Student: The target is a bacterial inorganic pyrophosphatase: MAVTMIVEIPKGSSNKYEMDHDSGAIFLNRTLFTATRYPADYGFIPDTLADDGDPLDALALVSEPTFPGCRIHIRPIGVFLMEDQGRSDHKILGVPVADPLWSGASDLDAVPAHLLRELEHFFAVYKDLEDAKTATIGWRPVEEAEATIARAIAAAGS

The starting minibinder is: GEFTEEEREELENFRNFMRYYMQQFQQNPALLRGEEPDERAFLRQFFAHLRYFLAFFERFRERQ

Backbone model:
Amino acid sequence: MAVTMIVEIPKGSSNKYEMDHDSGAIFLNRTLFTATRYPADYGFIPDTLADDGDPLDALALVSEPTFPGCRIHIRPIGVFLMEDQGRSDHKILGVPVADPLWSGASDLDAVPAHLLRELEHFFAVYKDLEDAKTATIGWRPVEEAEATIARAIAAAGS
Amino acid sequence: GEFTEEEREELENFRNFMRYYMQQFQQNPALLRGEEPDERAFLRQFFAHLRYFLAFFERFRERQ
Repeated sequence: MAVTMIVEIPKGSSNKYEMDHDSGAIFLNRTLFTATRYPADYGFIPDTLADDGDPLDALALVSEPTFPGCRIHIRPIGVFLMEDQGRSDHKILGVPVADPLWSGASDLDAVPAHLLRELEHFFAVYKDLEDAKTATIGWRPVEEAEATIARAIAAAGS
Repeated sequence: GEFTEEEREELENFRNFMRYYMQQFQQNPALLRGEEPDERAFLRQFFAHLRYFLAFFERFRERQ
């Protein structure tokens, strides 16, 4: 399975950029209050509707950061489950389809364990200074990622 | 003159690349001077992306 992701926040950024879906313009929402930076390109899968009413979130394991608004074809390899202020907040983890580094990657076993811990740690702590409660649940396999995408596409009415 | 689907997607990426960087330069012209370390890093990333897109355009021209 391959899907398109639209990047909002490039790897290494502490700025939370958001796309205005009507105009396509990128706006700075805020800078993270912690000394943390996004460990991967972060954004959303267009034409989806997640349980929280927004498009489904996604992470791309890029070698170099892209830029806000960049469209990346990703192959899903897993999904990260967490809660943000008591609400489900699932994040698809994918690899760039065209990146030869990831050509054999089909599931979470292809990802160095430290990188998975780094991603989990980032989401566990990145809002600590914002009076927001997050709780990580953990990683789920590619089959659950694919099912999550399929449900989000169906929910959007595509 | 037909663009492939992949070429159309790259053209859209180029459009969004230019939109983002023009907005950043307009909001903070000091980024163009590149005198501070973070400004130099920002410019370096801008030019890396620009080189990628110039290579894309050259490959398209050669395909003609």

Every structure and binding effect here is computed rather than measured.

If the binder acquires glutamine in place of Phe53, which way does binding move?

Tutor: Downward, by prediction. A polar amide replaces an aromatic ring in helix 3, but neither design docks reliably, so contacts cannot explain the drop. The starting design remains the incumbent, our best so far.

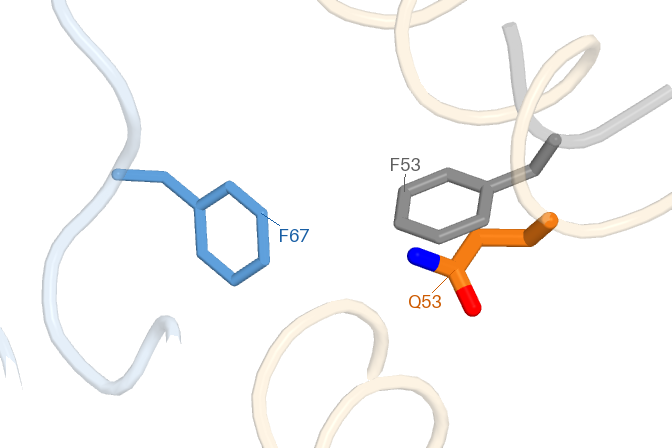
Glutamine in place of Phe53 near target Phe67, with the old side chain gray, the new one orange and the target's residues blue. The close-ups each come from a single predicted structure, whose polar contacts are dashed; the description keeps to bonds found in a majority of the models.

Student: Does the mutant with leucine in place of Asn13 lose or gain affinity?

Tutor: It loses predicted affinity and is dropped. This helix 1 position becomes hydrophobic, but again there is no trustworthy pose to interpret.

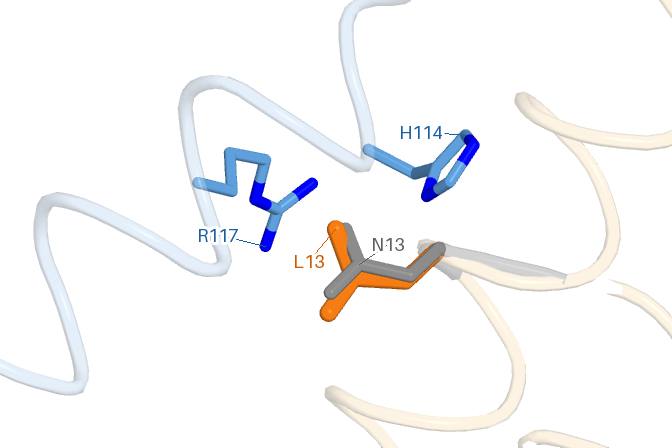
Leucine in place of Asn13, with target His114 and Arg117 and the old binder overlaid on the new pose.

Student: Is binding lost with glutamate in place of Ala41?

Tutor: No, modelled binding improves, making this the incumbent. The binder now docks credibly. Glu41, in helix 3, lies near the target's similarly negative Glu64, which hardly explains the gain.

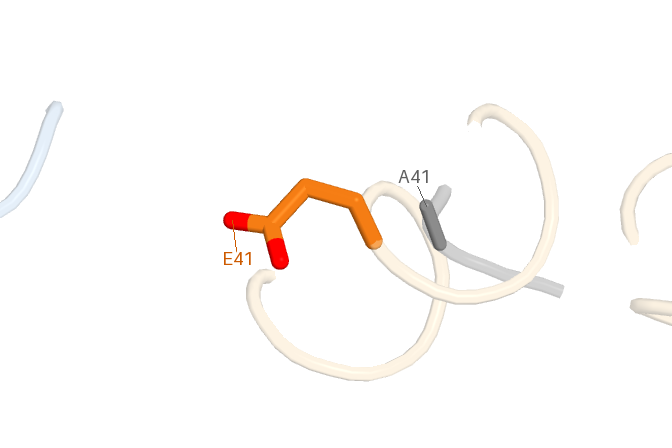
Glutamate in place of Ala41, with no target residue close enough to draw.

Student: Are isoleucine in place of Gln45 and valine in place of His49 a gain or a loss?

Tutor: A large predicted loss. In the incumbent's helix 3, Gln45 rests against target Pro65, while His49 hydrogen-bonds to that proline's backbone and contacts Thr66 and Phe67. Neither replacement side chain can hydrogen-bond, and reliable docking disappears, though this pair alone cannot apportion blame.

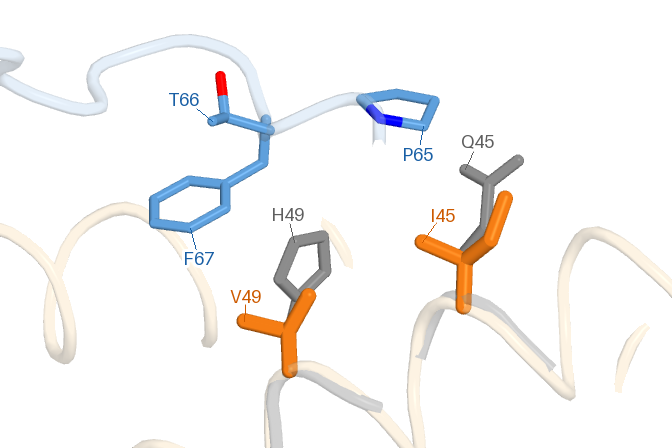
Isoleucine in place of Gln45 and valine in place of His49, overlaid on the earlier pose with target Pro65, Thr66 and Phe67.

Student: Suppose the incumbent acquires methionine in place of Gln24. Where does binding go?

Tutor: Upward, in the model, so the mutation stays. Gln24 in helix 1 only grazes target Tyr17, and the more hydrophobic methionine makes no consistent contact, leaving the cause unclear.

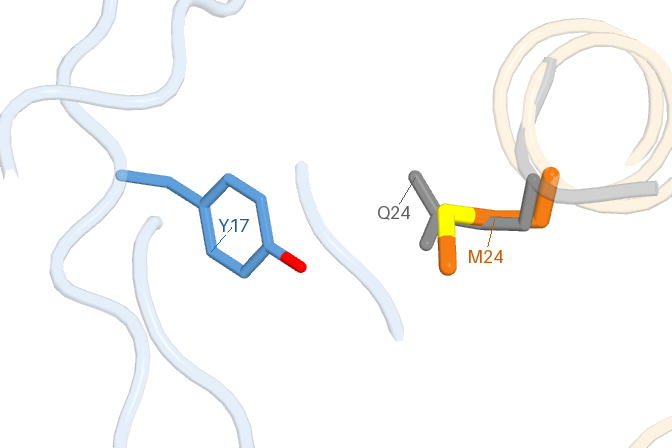
Methionine in place of Gln24, beside target Tyr17.

Student: Does affinity rise or fall with threonine in place of Asn13 and aspartate in place of Tyr21?

Tutor: It is predicted to fall sharply. In helix 1, Asn13 sits against target Cys70 and Arg71, hydrogen-bonding to the latter's backbone, while Tyr21 brushes Phe67. The mutant has no dependable pose. Losing the amide or introducing the charge could be responsible.

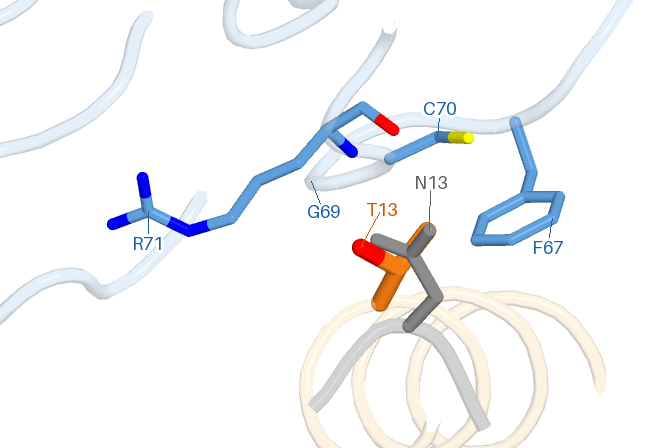
Threonine in place of Asn13, overlaid on the earlier pose with target Phe67, Gly69, Cys70 and Arg71.

Student: Is binding lost with tryptophan in place of Tyr20?

Tutor: No, predicted binding is about the same, and the incumbent stands. Tyr20 in helix 1 lies against target Phe67 and Pro68. The larger ring keeps Pro68 and exchanges Phe67 for Tyr17 and Ile26, perhaps an even trade.

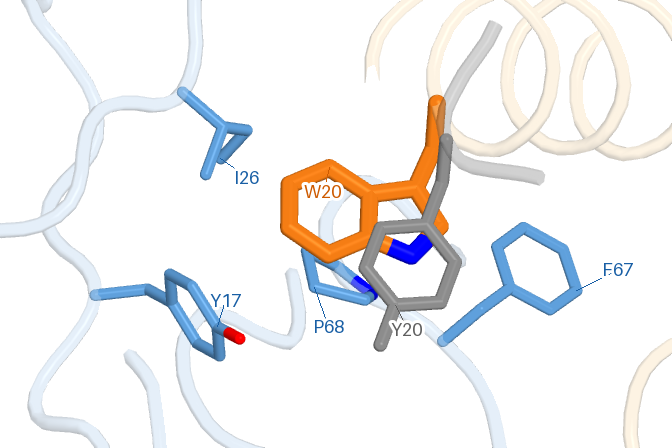
Tryptophan in place of Tyr20, among target Tyr17, Ile26, Phe67 and Pro68.

Student: Is aspartate in place of Asn28 a gain or a loss?

Tutor: A wash, by prediction, so Asn28 stays. Neither residue at this loop position steadily touches the target, which may be why the charge matters little.

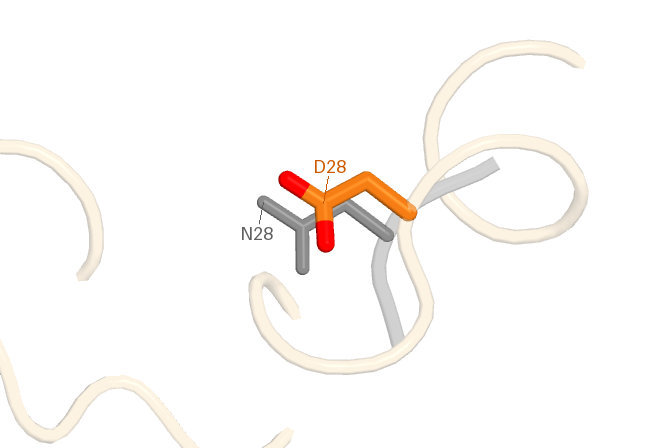
Aspartate in place of Asn28, with no target residue near enough to show.

Student: With arginine in place of Tyr20 and asparagine in place of Gln45, which way would binding move?

Tutor: Steeply downward, the model suggests. The original residues cover target Pro65, Phe67 and Pro68, whereas the mutant cannot be placed with confidence. A charged group and a shorter amide may each suit that nonpolar surface poorly.

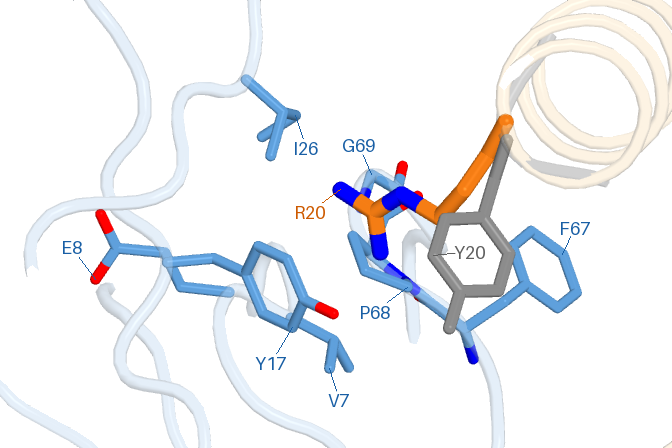
Arginine in place of Tyr20, overlaid on the earlier pose near target Tyr17, Ile26, Phe67 and Pro68.

Student: Does valine in place of His49, alone, lose or gain affinity?

Tutor: It loses a great deal of predicted affinity, and docking becomes uncertain. So this mutation suffices for damage like that of its earlier pairing. Valine probably cannot match histidine's reach across target Thr66 and Phe67, and its side chain cannot bond to the Pro65 backbone.

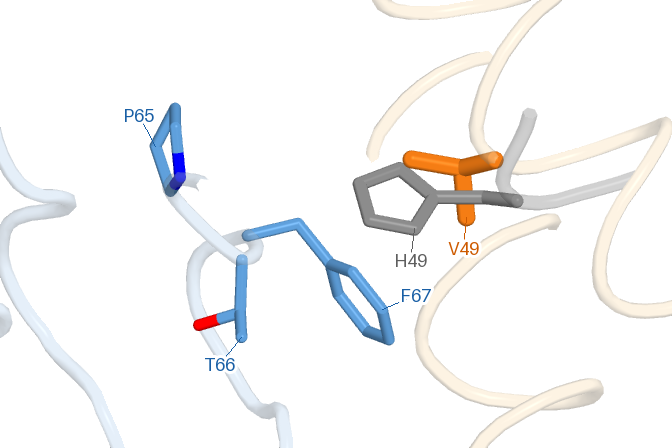
Valine in place of His49, with target Pro65, Thr66 and Phe67.

Student: Is binding lost with histidine in place of Gln45 and asparagine in place of His49?

Tutor: Yes, computed binding declines. His45 still meets target Pro65, but Asn49 retains only Phe67, giving up Thr66 and the backbone hydrogen bond. Polarity alone may be insufficient at position 49, although His45 could contribute to the loss.

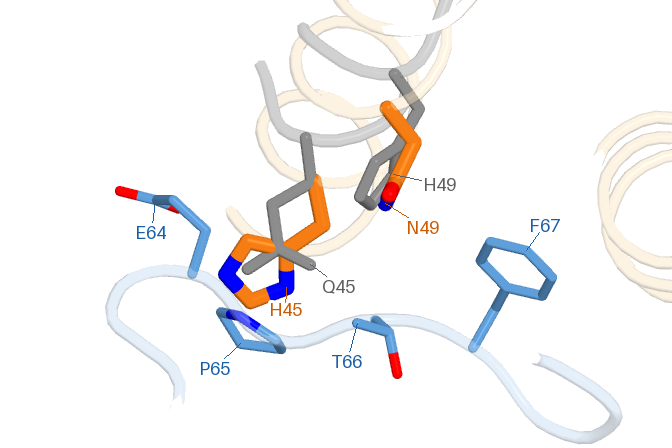
Histidine in place of Gln45 and asparagine in place of His49, along target Glu64 to Phe67.

Student: Do asparagine in place of Arg44 and tyrosine in place of Phe53 amount to a gain or a loss?

Tutor: An expected loss. Arg44 in helix 3 forms a salt bridge with target Glu64, which neutral asparagine cannot replace. Tyr53 keeps its contact with target Phe67, but binder Tyr20 slips off that ring. The missing bridge is one plausible cause.

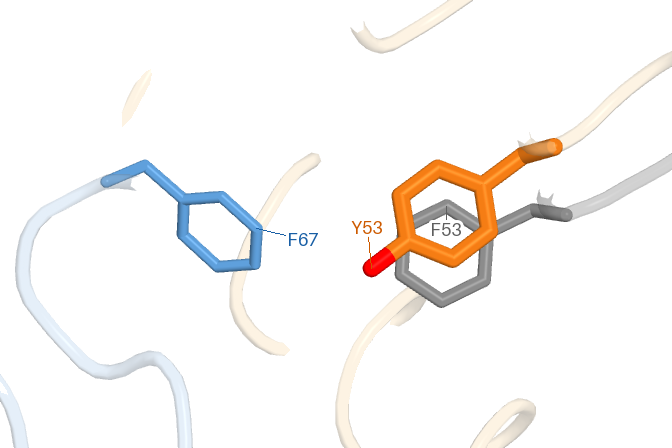
Tyrosine in place of Phe53, beside target Phe67.

Student: If the present incumbent takes leucine in place of Asn13, where does binding go?

Tutor: Far downward, by prediction, with no convincing pose left. Leucine is similar in size but lacks the amide, suggesting that the hydrogen bond to target Arg71's backbone matters. That also fits the earlier threonine-containing mutant.

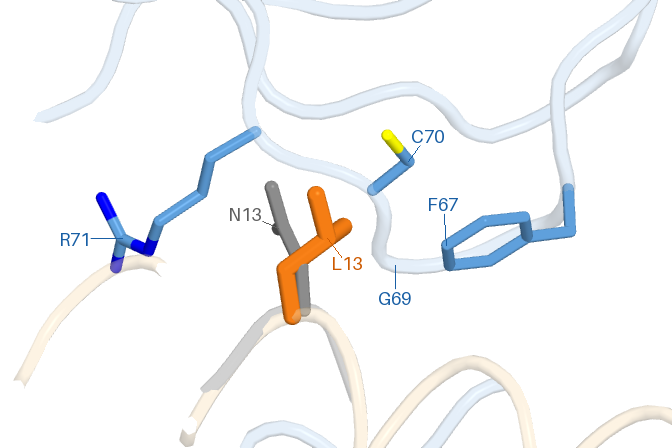
Leucine in place of Asn13, overlaid on the earlier pose with target Phe67, Gly69, Cys70 and Arg71.

Student: Does the mutant with isoleucine in place of Gln45 and arginine in place of Ala48 lose or gain affinity?

Tutor: It gains modelled affinity and becomes the incumbent. Ile45 preserves the contact with target Pro65, and Arg48 reaches from helix 3 to Glu64, where alanine has no steady partner. Binder Asn16 also picks up Phe67. Hydrophobic packing and charge attraction may both help, but their effects are not separated.

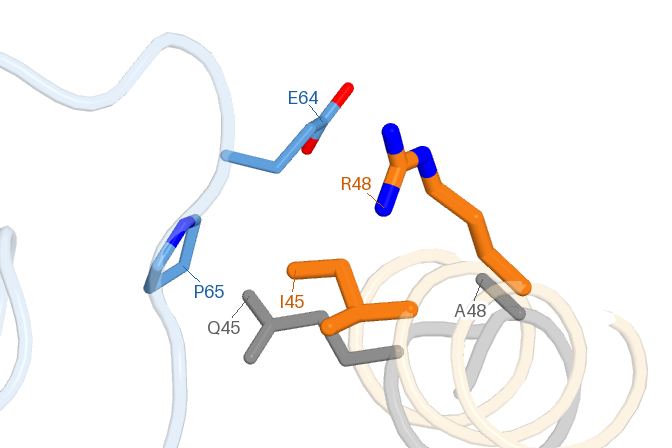
Isoleucine in place of Gln45 and arginine in place of Ala48, with target Glu64 and Pro65.

Student: Is binding lost with phenylalanine in place of Tyr20?

Tutor: Yes, predicted binding declines greatly. Without its hydroxyl, the ring keeps target Pro68 but trades Phe67 for Tyr17, and binder Asn16 loses Phe67 too. Unlike tryptophan, it gains no Ile26 contact in compensation, which may explain part of so large a drop.

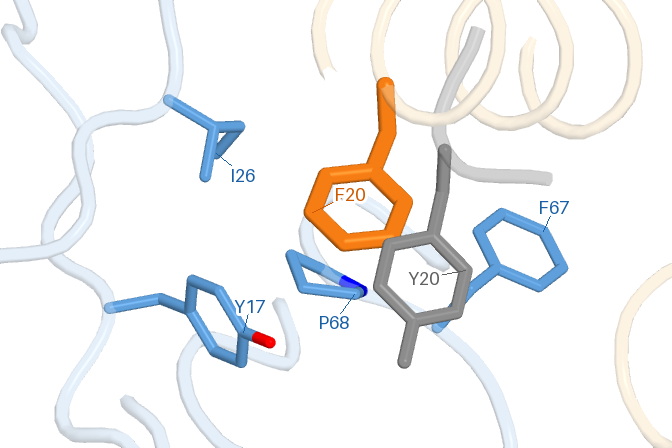
Phenylalanine in place of Tyr20, among target Tyr17, Ile26, Phe67 and Pro68.

Student: Are glutamine in place of Arg19 and tryptophan in place of Tyr20 a gain or a loss?

Tutor: A large predicted gain, and both are kept. Arg19 in helix 1 only skims target Gly24, and Gln19 has no lasting contact. The pose shifts, with Trp20 spanning target Tyr17, Ile26, Phe67 and Pro68 together. Binder Glu12 gains a salt bridge to Arg71 and Gln23 a hydrogen bond to the Ile26 backbone, while Asn16 leaves Phe67 and Gly69. Tryptophan alone is neutral in an earlier incumbent, so it cannot take sole credit.

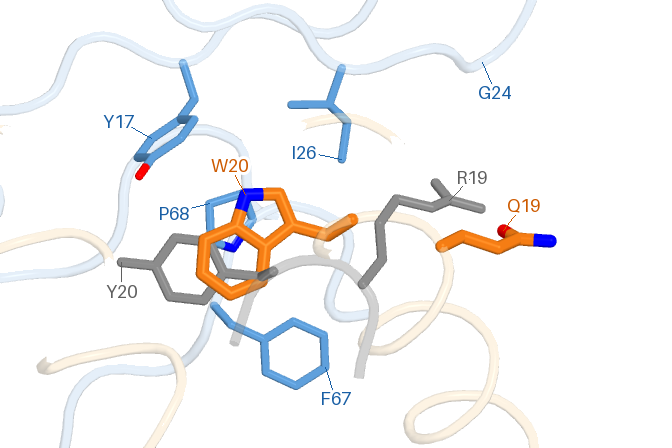
Glutamine in place of Arg19 and tryptophan in place of Tyr20, with target Tyr17, Gly24, Ile26, Phe67 and Pro68.

Student: If the incumbent acquires arginine in place of Glu9, which way does binding move?

Tutor: Strongly downward, in the prediction. Glu9 in helix 1 hydrogen-bonds to target His73, whereas arginine finds no stable partner and the binder sits differently. That histidine probably prefers an acceptor to a long, positive side chain.

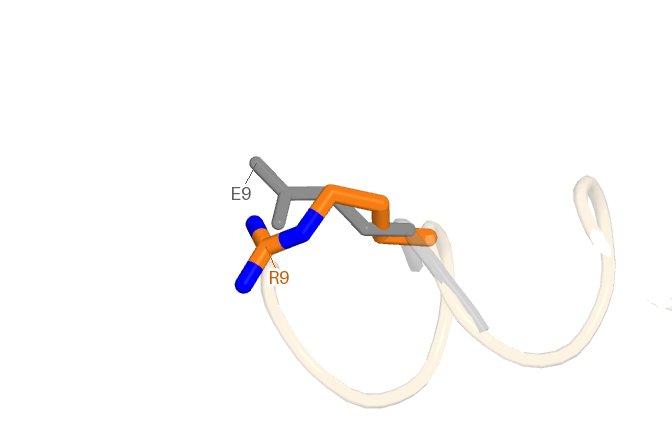
Arginine in place of Glu9, with the old binder overlaid on the new pose and no target residue close enough to draw.

Student: Which design comes out best, and what does this target want?

Tutor: The best carries Gln19, Trp20, Met24, Glu41, Ile45 and Arg48, and is predicted to bind far better than the start. Its sequence is: GEFTEEEREELENFRNFMQWYMQMFQQNPALLRGEEPDEREFLRIFFRHLRYFLAFFERFRERQ

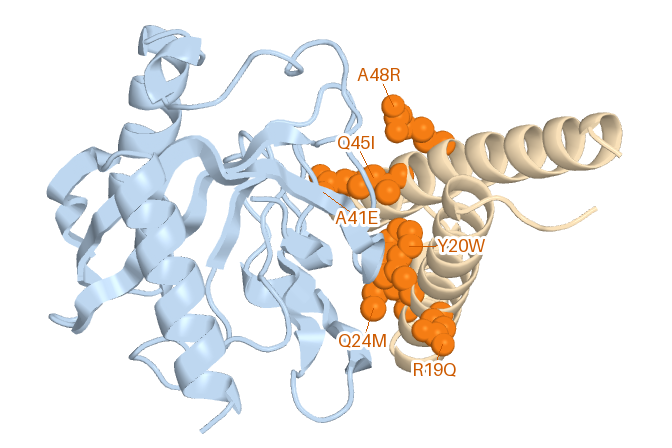
The whole final complex, with the target pale blue, the binder pale orange and side chains that differ from the start as orange spheres.

Tutor: The predictions favor rings around target Phe67, supplied by binder Phe17, Trp20, His49 and Phe53. Trp20 and Met24 extend this nonpolar cover onto target Tyr17 and Ile26.

They also favor polar side chains that reach the target's backbone: Asn13 to Arg71, His49 to Pro65 and Thr66, and Gln23 and Gln27 to Ile26.

Charged residues complete the modelled interface. Binder Glu9 bonds to His73, and salt bridges join binder Glu12 to Arg71, Asp38 and Glu39 to Arg30, Glu41 to Arg37, and Arg48 to Glu64, though many of these contacts are not tested individually.

The predictions disfavor aliphatic replacements for Asn13 or His49, phenylalanine at position 20, glutamine at 53 and charge reversal at 9.